The starting design was a helical minibinder of 88 residues that laid its first and third helices against the target, a DUF1476 domain-containing protein from Aureimonas sp. AU20. All structures and binding effects described here were computed, and none was measured.

Target sequence: MPRGPRVPDPVGQEEEKMSIFPDREAAFEQKFVHDEEVAFLVRMARERRFGLWAAGRMGQDEEAAAAYARSLVKGALDGKTDAELLAEVQRDLAARGVSASPTELQQAMLQAETGARTQVMGADPSALDRR

Starting design: MSNKERLKKFIENMIDRLAEKLGPDSPEIKELREVAKKSDPSEVAEAFLQHMDDFDEALDSGDREAIVELVKMIVKALAKQLKEARKQ

Backbone model:
Amino acid sequence: MPRGPRVPDPVGQEEEKMSIFPDREAAFEQKFVHDEEVAFLVRMARERRFGLWAAGRMGQDEEAAAAYARSLVKGALDGKTDAELLAEVQRDLAARGVSASPTELQQAMLQAETGARTQVMGADPSALDRR
Amino acid sequence: MSNKERLKKFIENMIDRLAEKLGPDSPEIKELREVAKKSDPSEVAEAFLQHMDDFDEALDSGDREAIVELVKMIVKALAKQLKEARKQ
């Protein structure tokens, strides 16, 4: 937990029972709880976006794509790692005649995470209690 | 902490934020909290997955109130699932 400069990075700094810095003790504690909520939301949105990307590559219609994305989120909730999810998607694509290299899959996951962060953090004031 | 436990904690945190608006003594809040508390993480995960398309729409809105309303829907669905599971 860094103590020098108090730069409000997206990833929180230190914390604790310090009395308020002149402006932010309550906000700091809400930010810690908020960061856990944001991380959860970003992860779920990332898994869904990655699933929709894969479903698009398989030519699925909107309803089938949503079901496929739900299956990936379920796998993540069941404890599958990112590597296991990438391998599962690669197999599912191959079963439909679609080839995607491990590098392409990793890139798609990175793009899904970027989109998920934008969806959750960049446009949503509820991701940070401004009041 | 497992991912299902993280989901349950997220649901509980959202109920707490709704309680900040409605008052912690609201009968609705007491009911929501009791349902979430009695549910195990797998039951919460199933309810969440059934509403995940609505969850994504709430995220796209950028409106915390939409996320809170979704959580209320998920918890109500969870109450129904608990009722069915407990009959067995």

On helix 1, the binder's L7 and F10 met a hydrophobic patch formed by the target's F40, L41 and L77, flanked by salt bridges from K4 to target D78 and from R17 to target E37. Helix 3 set L49 and M52 against target V73, and its acidic D53, D56 and D60 reached target R70, R48 and Q119. Every swap below was made in the binder, and each round was compared with the parent, the best design up to that point.

Round 1 combined L49->V, L59->I, G62->R and D63->Y. L49 had rested on target V73, K74 and L77, and L59 on target Q119; in the loop, G62 grazed target A123 and D63 had no regular partner. Predicted binding was much weaker. V49 met target R70 and K74, I59 added target V120, Y63 found target G122, and R62 stayed free. These contacts did not explain the loss.

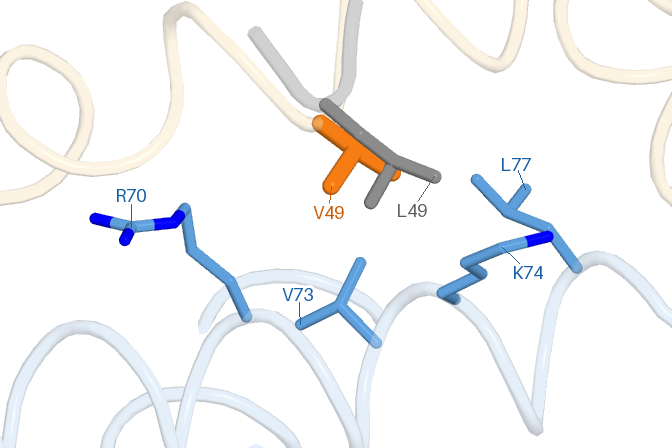
L49->V beside target R70, V73, K74 and L77, with the old side chain gray, the new one orange and the target's residues blue. In every panel, a dashed line is a polar contact in that particular model; the text follows the consensus of the predictions, so the two can differ.

Round 2 tried V35->I on helix 2, away from the interface. Predicted binding was essentially unchanged. I35 did not engage the target either, so the extra methyl group presumably had little to offer.

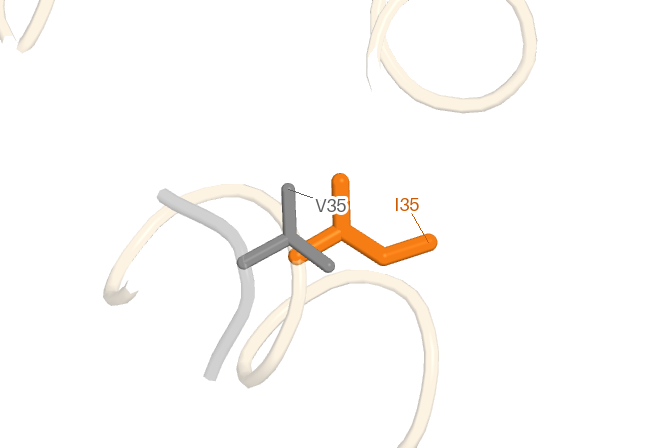
V35->I, with no target residue near enough to draw.

In round 3, R64->K replaced a helix 4 residue that brushed target A127 and L128. The predicted effect was neutral. The lysine kept the positive charge and only skimmed target A123 and D124.

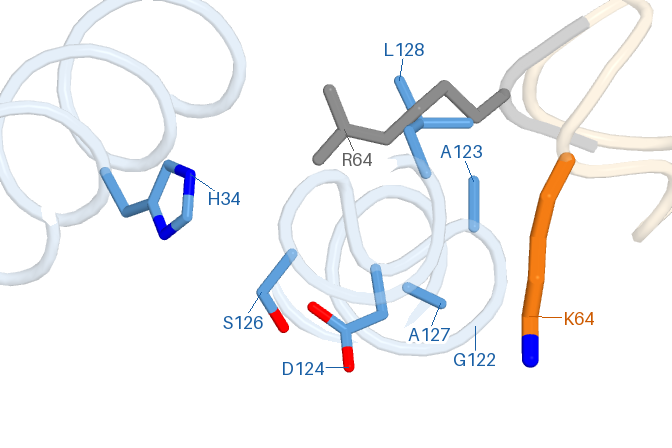
R64->K near target H34, A123, D124, A127 and L128.

Round 4 made K4->R, L7->F, M52->L and D56->I. K4 had touched target L77 and paired with D78, L7 lay on target F40 and L77, and M52 on target R48, R70 and V73. D56 bonded to target R48 and Q119. The variant was a far poorer predicted binder and could not be placed reliably. Isoleucine cannot make the aspartate's polar bonds, and phenylalanine may have crowded position 7, but neither was tested alone.

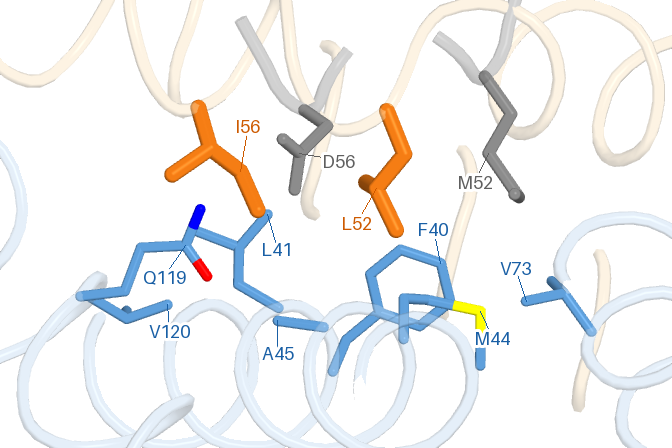
D56->I and M52->L, overlaid on the parent's pose, with target L41, M44, A45, V73 and Q119.

Round 5 took L49->V by itself, shortening the side chain that lay on target V73, K74 and L77. Predicted binding was stronger, and this became the parent. V49 sat against target R70, V73 and K74, while the binder's A45 gained target L77 and its F55 gained target M44 and A45. The smaller residue probably let helix 3 settle more snugly. The loss in round 1 therefore seemed to come from the accompanying swaps.

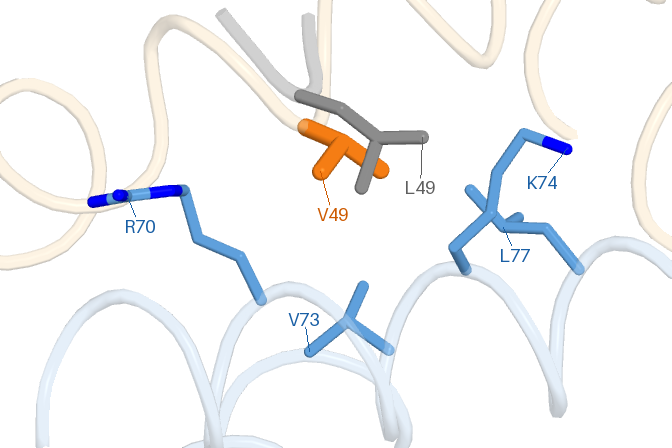
L49->V against target R70, V73, K74 and L77.

Round 6 brought N13->T, Q50->Y, M52->F and D53->V. In the parent, N13 hydrogen-bonded to target E37, Q50 grazed target R70, M52 lay on target R48, R70 and V73, and D53 formed a salt bridge with that same R70. The predicted effect was strongly negative, with no trustworthy binding mode. Removing a charge pair next to a bulkier residue at 52 was one plausible cause.

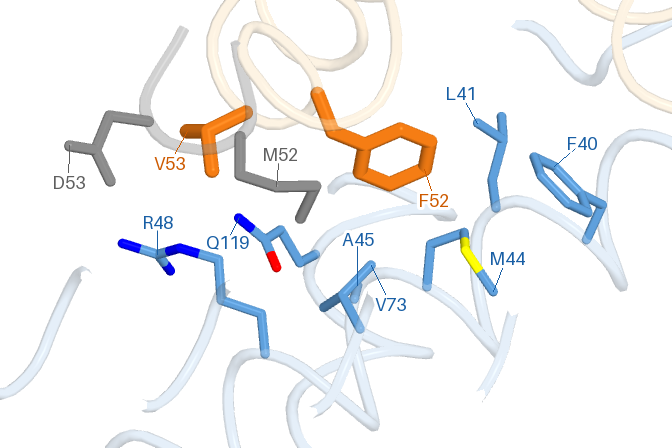
M52->F and D53->V, overlaid on the parent's pose, with target L41, M44, R48 and V73.

The swaps in round 7 were R6->H, V49->I, M52->F and R64->K. R6 had paired with target E36, V49 and M52 shared target R70 and V73, and R64 just reached target Q30. Predicted binding came out much weaker. H6 lay on target F40, I49 shifted toward target L77, F52 kept the methionine's partners, and K64 met target P125. The binder's A45 lost target L77, F55 lost target A45, and D56 lost a hydrogen bond to target Q119. Added bulk at 49 and 52 may have eased helix 3 off the surface.

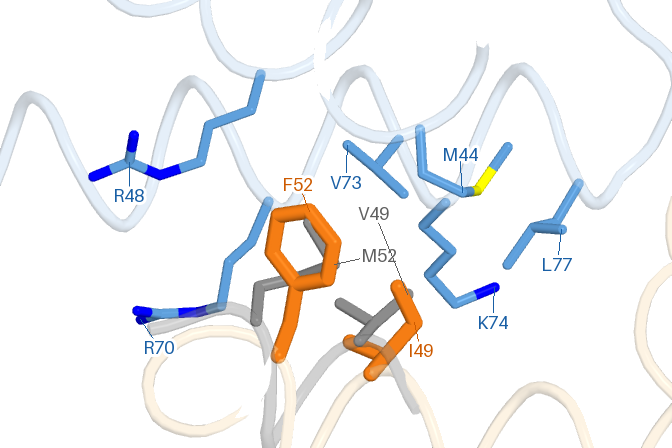
M52->F and V49->I among target R48, R70, V73, K74 and L77.

Round 8 introduced N3->M, K9->N, L22->E and M52->L. N3 had hydrogen-bonded to target R43 and the backbone of A76, and touched target L77. K9 and L22 lay outside the interface, while M52 contacted target R48, R70 and V73. This was a better predicted binder, and all four swaps passed into the new parent. M3 spread across target F40, R43, A76 and L77, L52 kept the old contacts, and N9 and E22 stayed free; N13 lost its hydrogen bond to target E37. Wider hydrophobic coverage by M3 was an appealing explanation, though no variant isolated it.

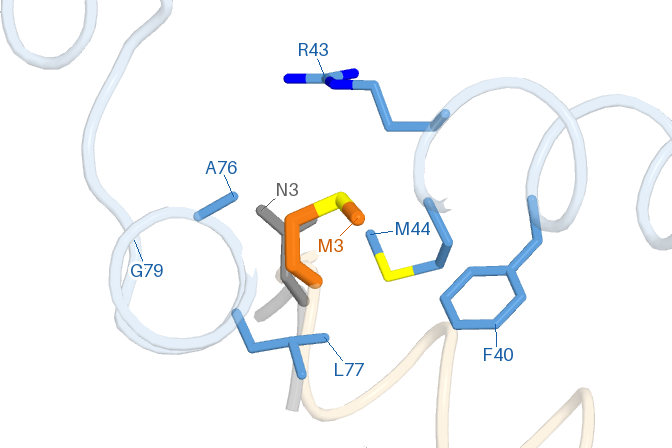
N3->M beside target F40, R43, A76 and L77.

Round 9 tested K4->F, L7->F, F10->N and R64->H. K4 had its salt bridge to target D78, L7 covered target F40 and L77, F10 spanned target E37, F40 and L41, and R64 brushed target H34. Predicted binding was far weaker. F4 and F7 kept their neighbors and H64 met target P125, but the salt bridge vanished and N10 retained only target F40. The binder's R6 also lost that F40. Uncovering part of the hydrophobic patch and losing the charge pair probably both hurt.

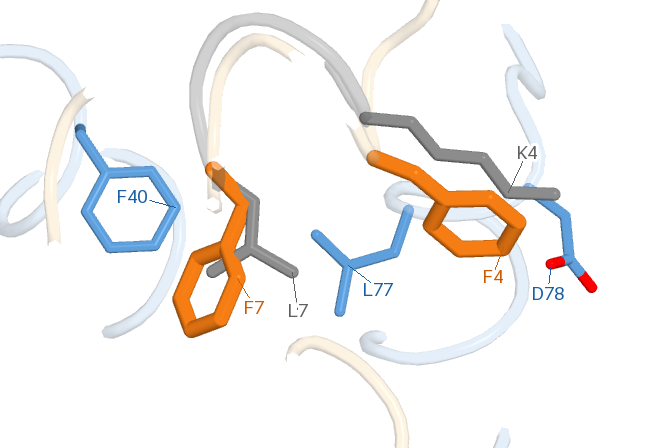
K4->F and L7->F against target F40, L77 and D78.

In round 10 came F10->I, A45->Y, V49->E and L52->K. F10 lay on target E37, F40 and L41, the binder's A45 on target K74 and L77, and V49 and L52 around target V73. The result was a much poorer predicted binder, with its position left uncertain. Two charges beside a hydrophobic residue, and a tyrosine where an alanine had fitted, were likely hard to accommodate.

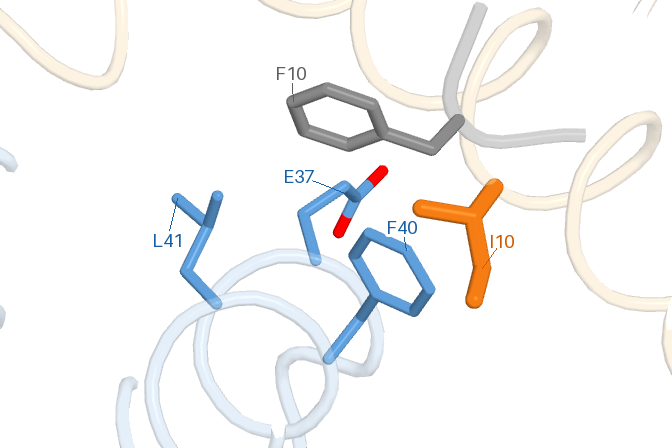
F10->I with target E37, F40 and L41.

Round 11 made only A45->V, where the alanine touched target K74 and L77. Predicted binding held about level, so the parent stayed. V45 kept only target L77; the binder's F48 gained target F40 and L77, while V49 lost target V73. The small enlargement seemed to trade one set of contacts for another.

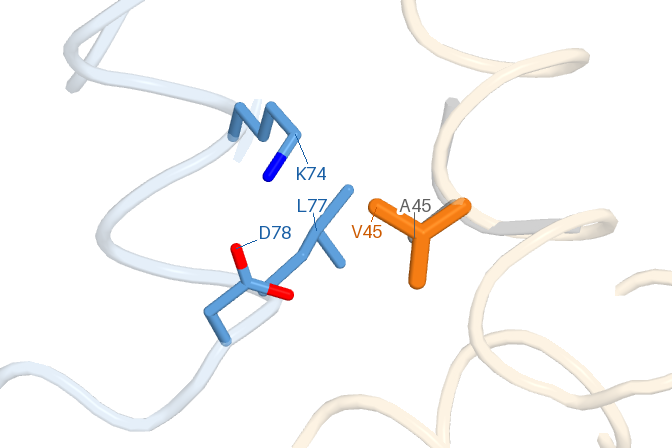
A45->V near target K74, L77 and D78.

Round 12 tried Q50->E, at a residue in glancing contact with target R70. The predicted effect was negligible. E50 formed no lasting interaction, so an opposite charge nearby was apparently not enough to make a salt bridge.

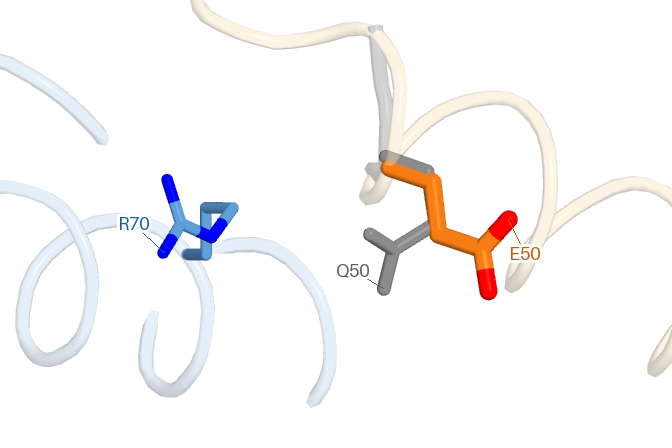
Q50->E near target R70.

Round 13 grouped S2->T, R6->K, N13->V and R64->L. S2 was free, R6 lay on target F40 close to the like charge of target R43, N13 skimmed target V33 and E37, and R64 grazed target H34. Predicted binding stayed about the same. T2 remained free, K6 kept target F40, V13 met target E37 and L64 met target L128. Those gains may have been offset as M3 lost target R43 and V49 lost target V73.

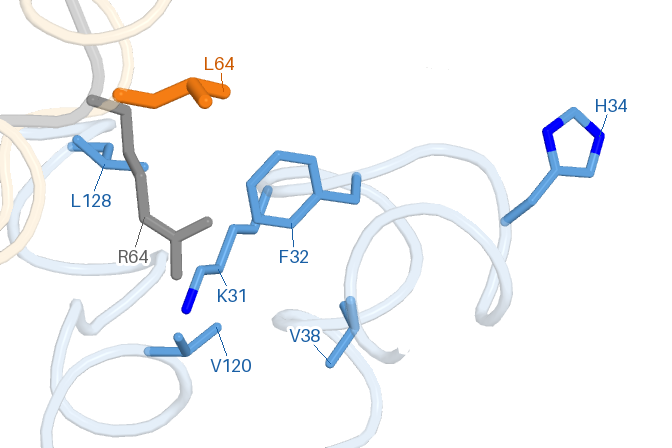
R64->L among target K31, F32, H34, V38, V120 and L128.

Round 14 combined K4->M, M14->Y, V49->Q and L52->S. K4 had paired with target D78, M14 touched target E37, and V49 and L52 covered target V73. The predicted effect was large and negative. The binder shifted: M4 kept only target L77, Y14 lost contact, Q49 grazed target K74 and S52 hydrogen-bonded to it. Although D56 found target R70, L7 left target L77 and F10 left target L41. Polar residues at 49 and 52 may have loosened the anchoring of helix 3.

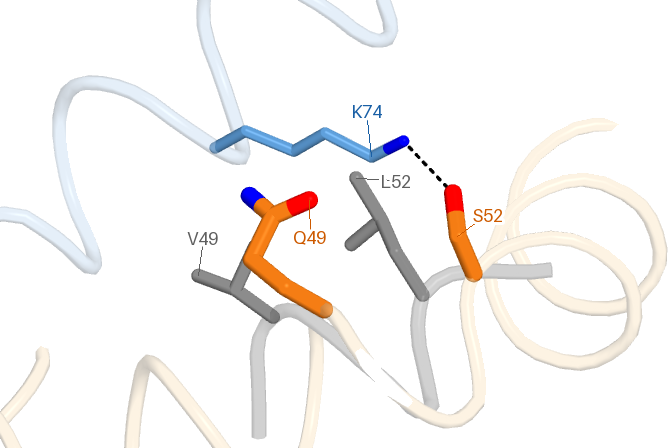
L52->S and V49->Q near target K74, with the parent overlaid on the new pose.

Round 15 changed a single residue, D60->L, where the aspartate hydrogen-bonded to target Q119. Predicted binding was much weaker. L60 scarcely reached that glutamine, and although D53 gained a salt bridge to target R48, the binder's A45 lost target K74 and V49 lost target V73. The hydrogen bond probably helped hold the end of helix 3 in place, which leucine could not do.

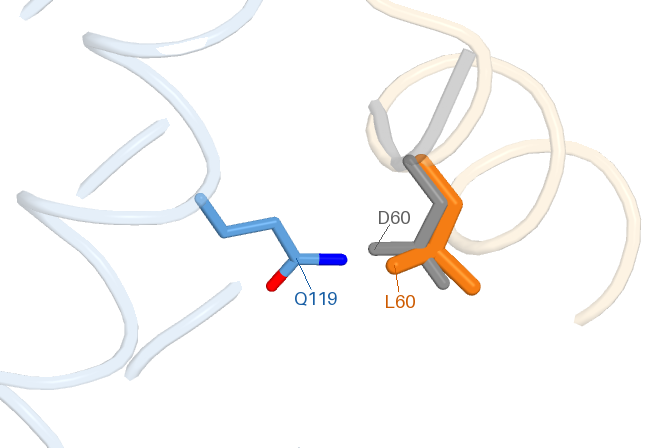
D60->L beside target Q119.

Round 16 made M3->Q, L7->G, F10->Y and N13->Q. M3, L7 and F10 all contacted target F40, the first two also touching target L77, while N13 skimmed target V33 and E37. This was a far poorer predicted binder, for which no dependable complex emerged. The set removed hydrophobic surface from helix 1, and glycine may also have destabilized the helix.

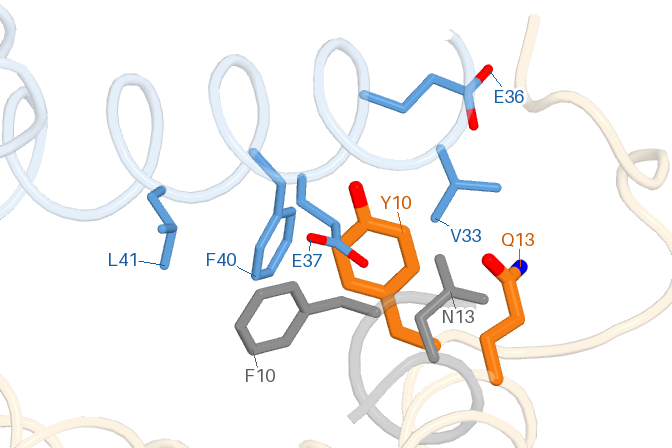
F10->Y and N13->Q, overlaid on the parent's pose, with target V33, E36, E37, F40 and L41.

Round 17 isolated N13->V, at the fringe of target V33 and E37. Predicted binding hardly moved. The valine made the same light contacts, and F48 picked up target V73, suggesting that position 13 contributed little in this parent.

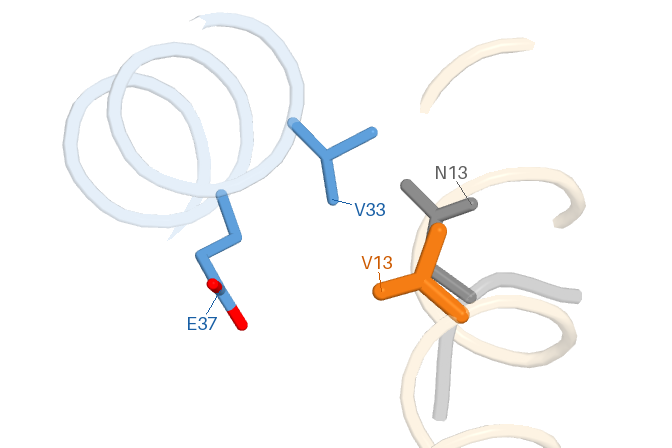
N13->V near target V33 and E37.

Round 18 tried A79->K on helix 4, clear of the target. The predicted effect was again neutral. K79 found no partner, and F48 touched target V73 here too, without evident benefit.

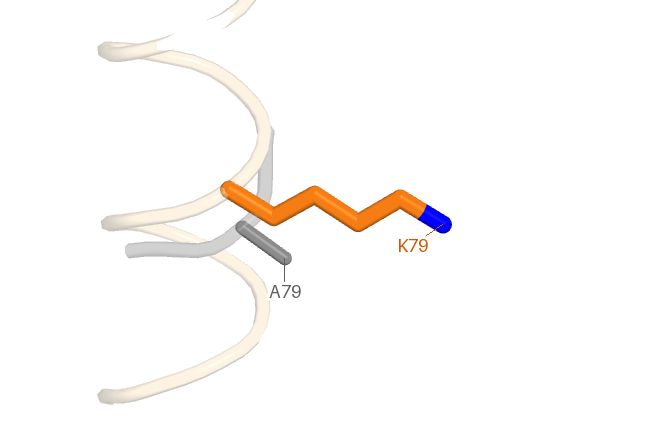
A79->K, with no target residue within drawing range.

The best design overall was the one from round 8, carrying N3->M, K9->N, L22->E, L49->V and M52->L. Its predicted binding was far stronger than the start's, and its interface was modelled with confidence.

Final design: MSMKERLKNFIENMIDRLAEKEGPDSPEIKELREVAKKSDPSEVAEAFVQHLDDFDEALDSGDREAIVELVKMIVKALAKQLKEARKQ

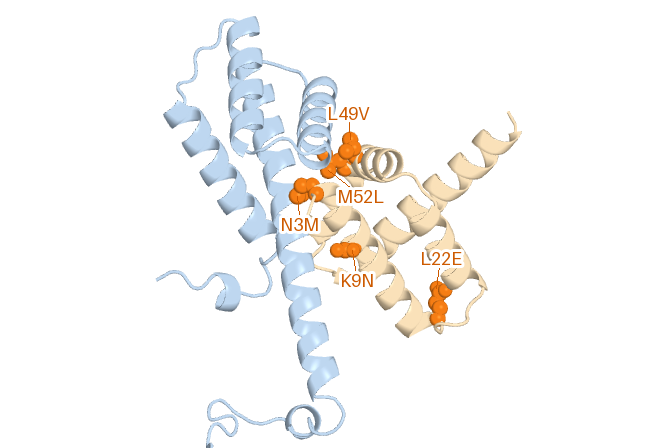
The final complex, with the target pale blue, the binder pale orange and the side chains that differ from the start as orange spheres.

The predictions favored two hydrophobic strips with polar partners at their edges. On helix 1, M3, L7 and F10 covered target F40, L41 and L77, flanked by K4 and R17, whose positive charges paired with target D78 and E37. On helix 3, they favored a small residue at 45, valine over leucine at 49, and leucine or methionine at 52, around target V73, K74 and L77. The binder's F48 and F55 covered target M44, L59 met target Q119 and V120, and the aspartates at 56 and 60 supplied polar bonds to target R48 and Q119.

The clearest thing to avoid was replacing D60 with leucine, the only lone swap with a large predicted cost. Aromatic, charged or polar residues at 49 or 52, and replacements of K4, L7, F10 or D56, appeared only in much poorer predicted binders, but always alongside other swaps, so those warnings were less certain. The lone swaps at 13, 35, 50, 64 and 79 made little difference to predicted binding.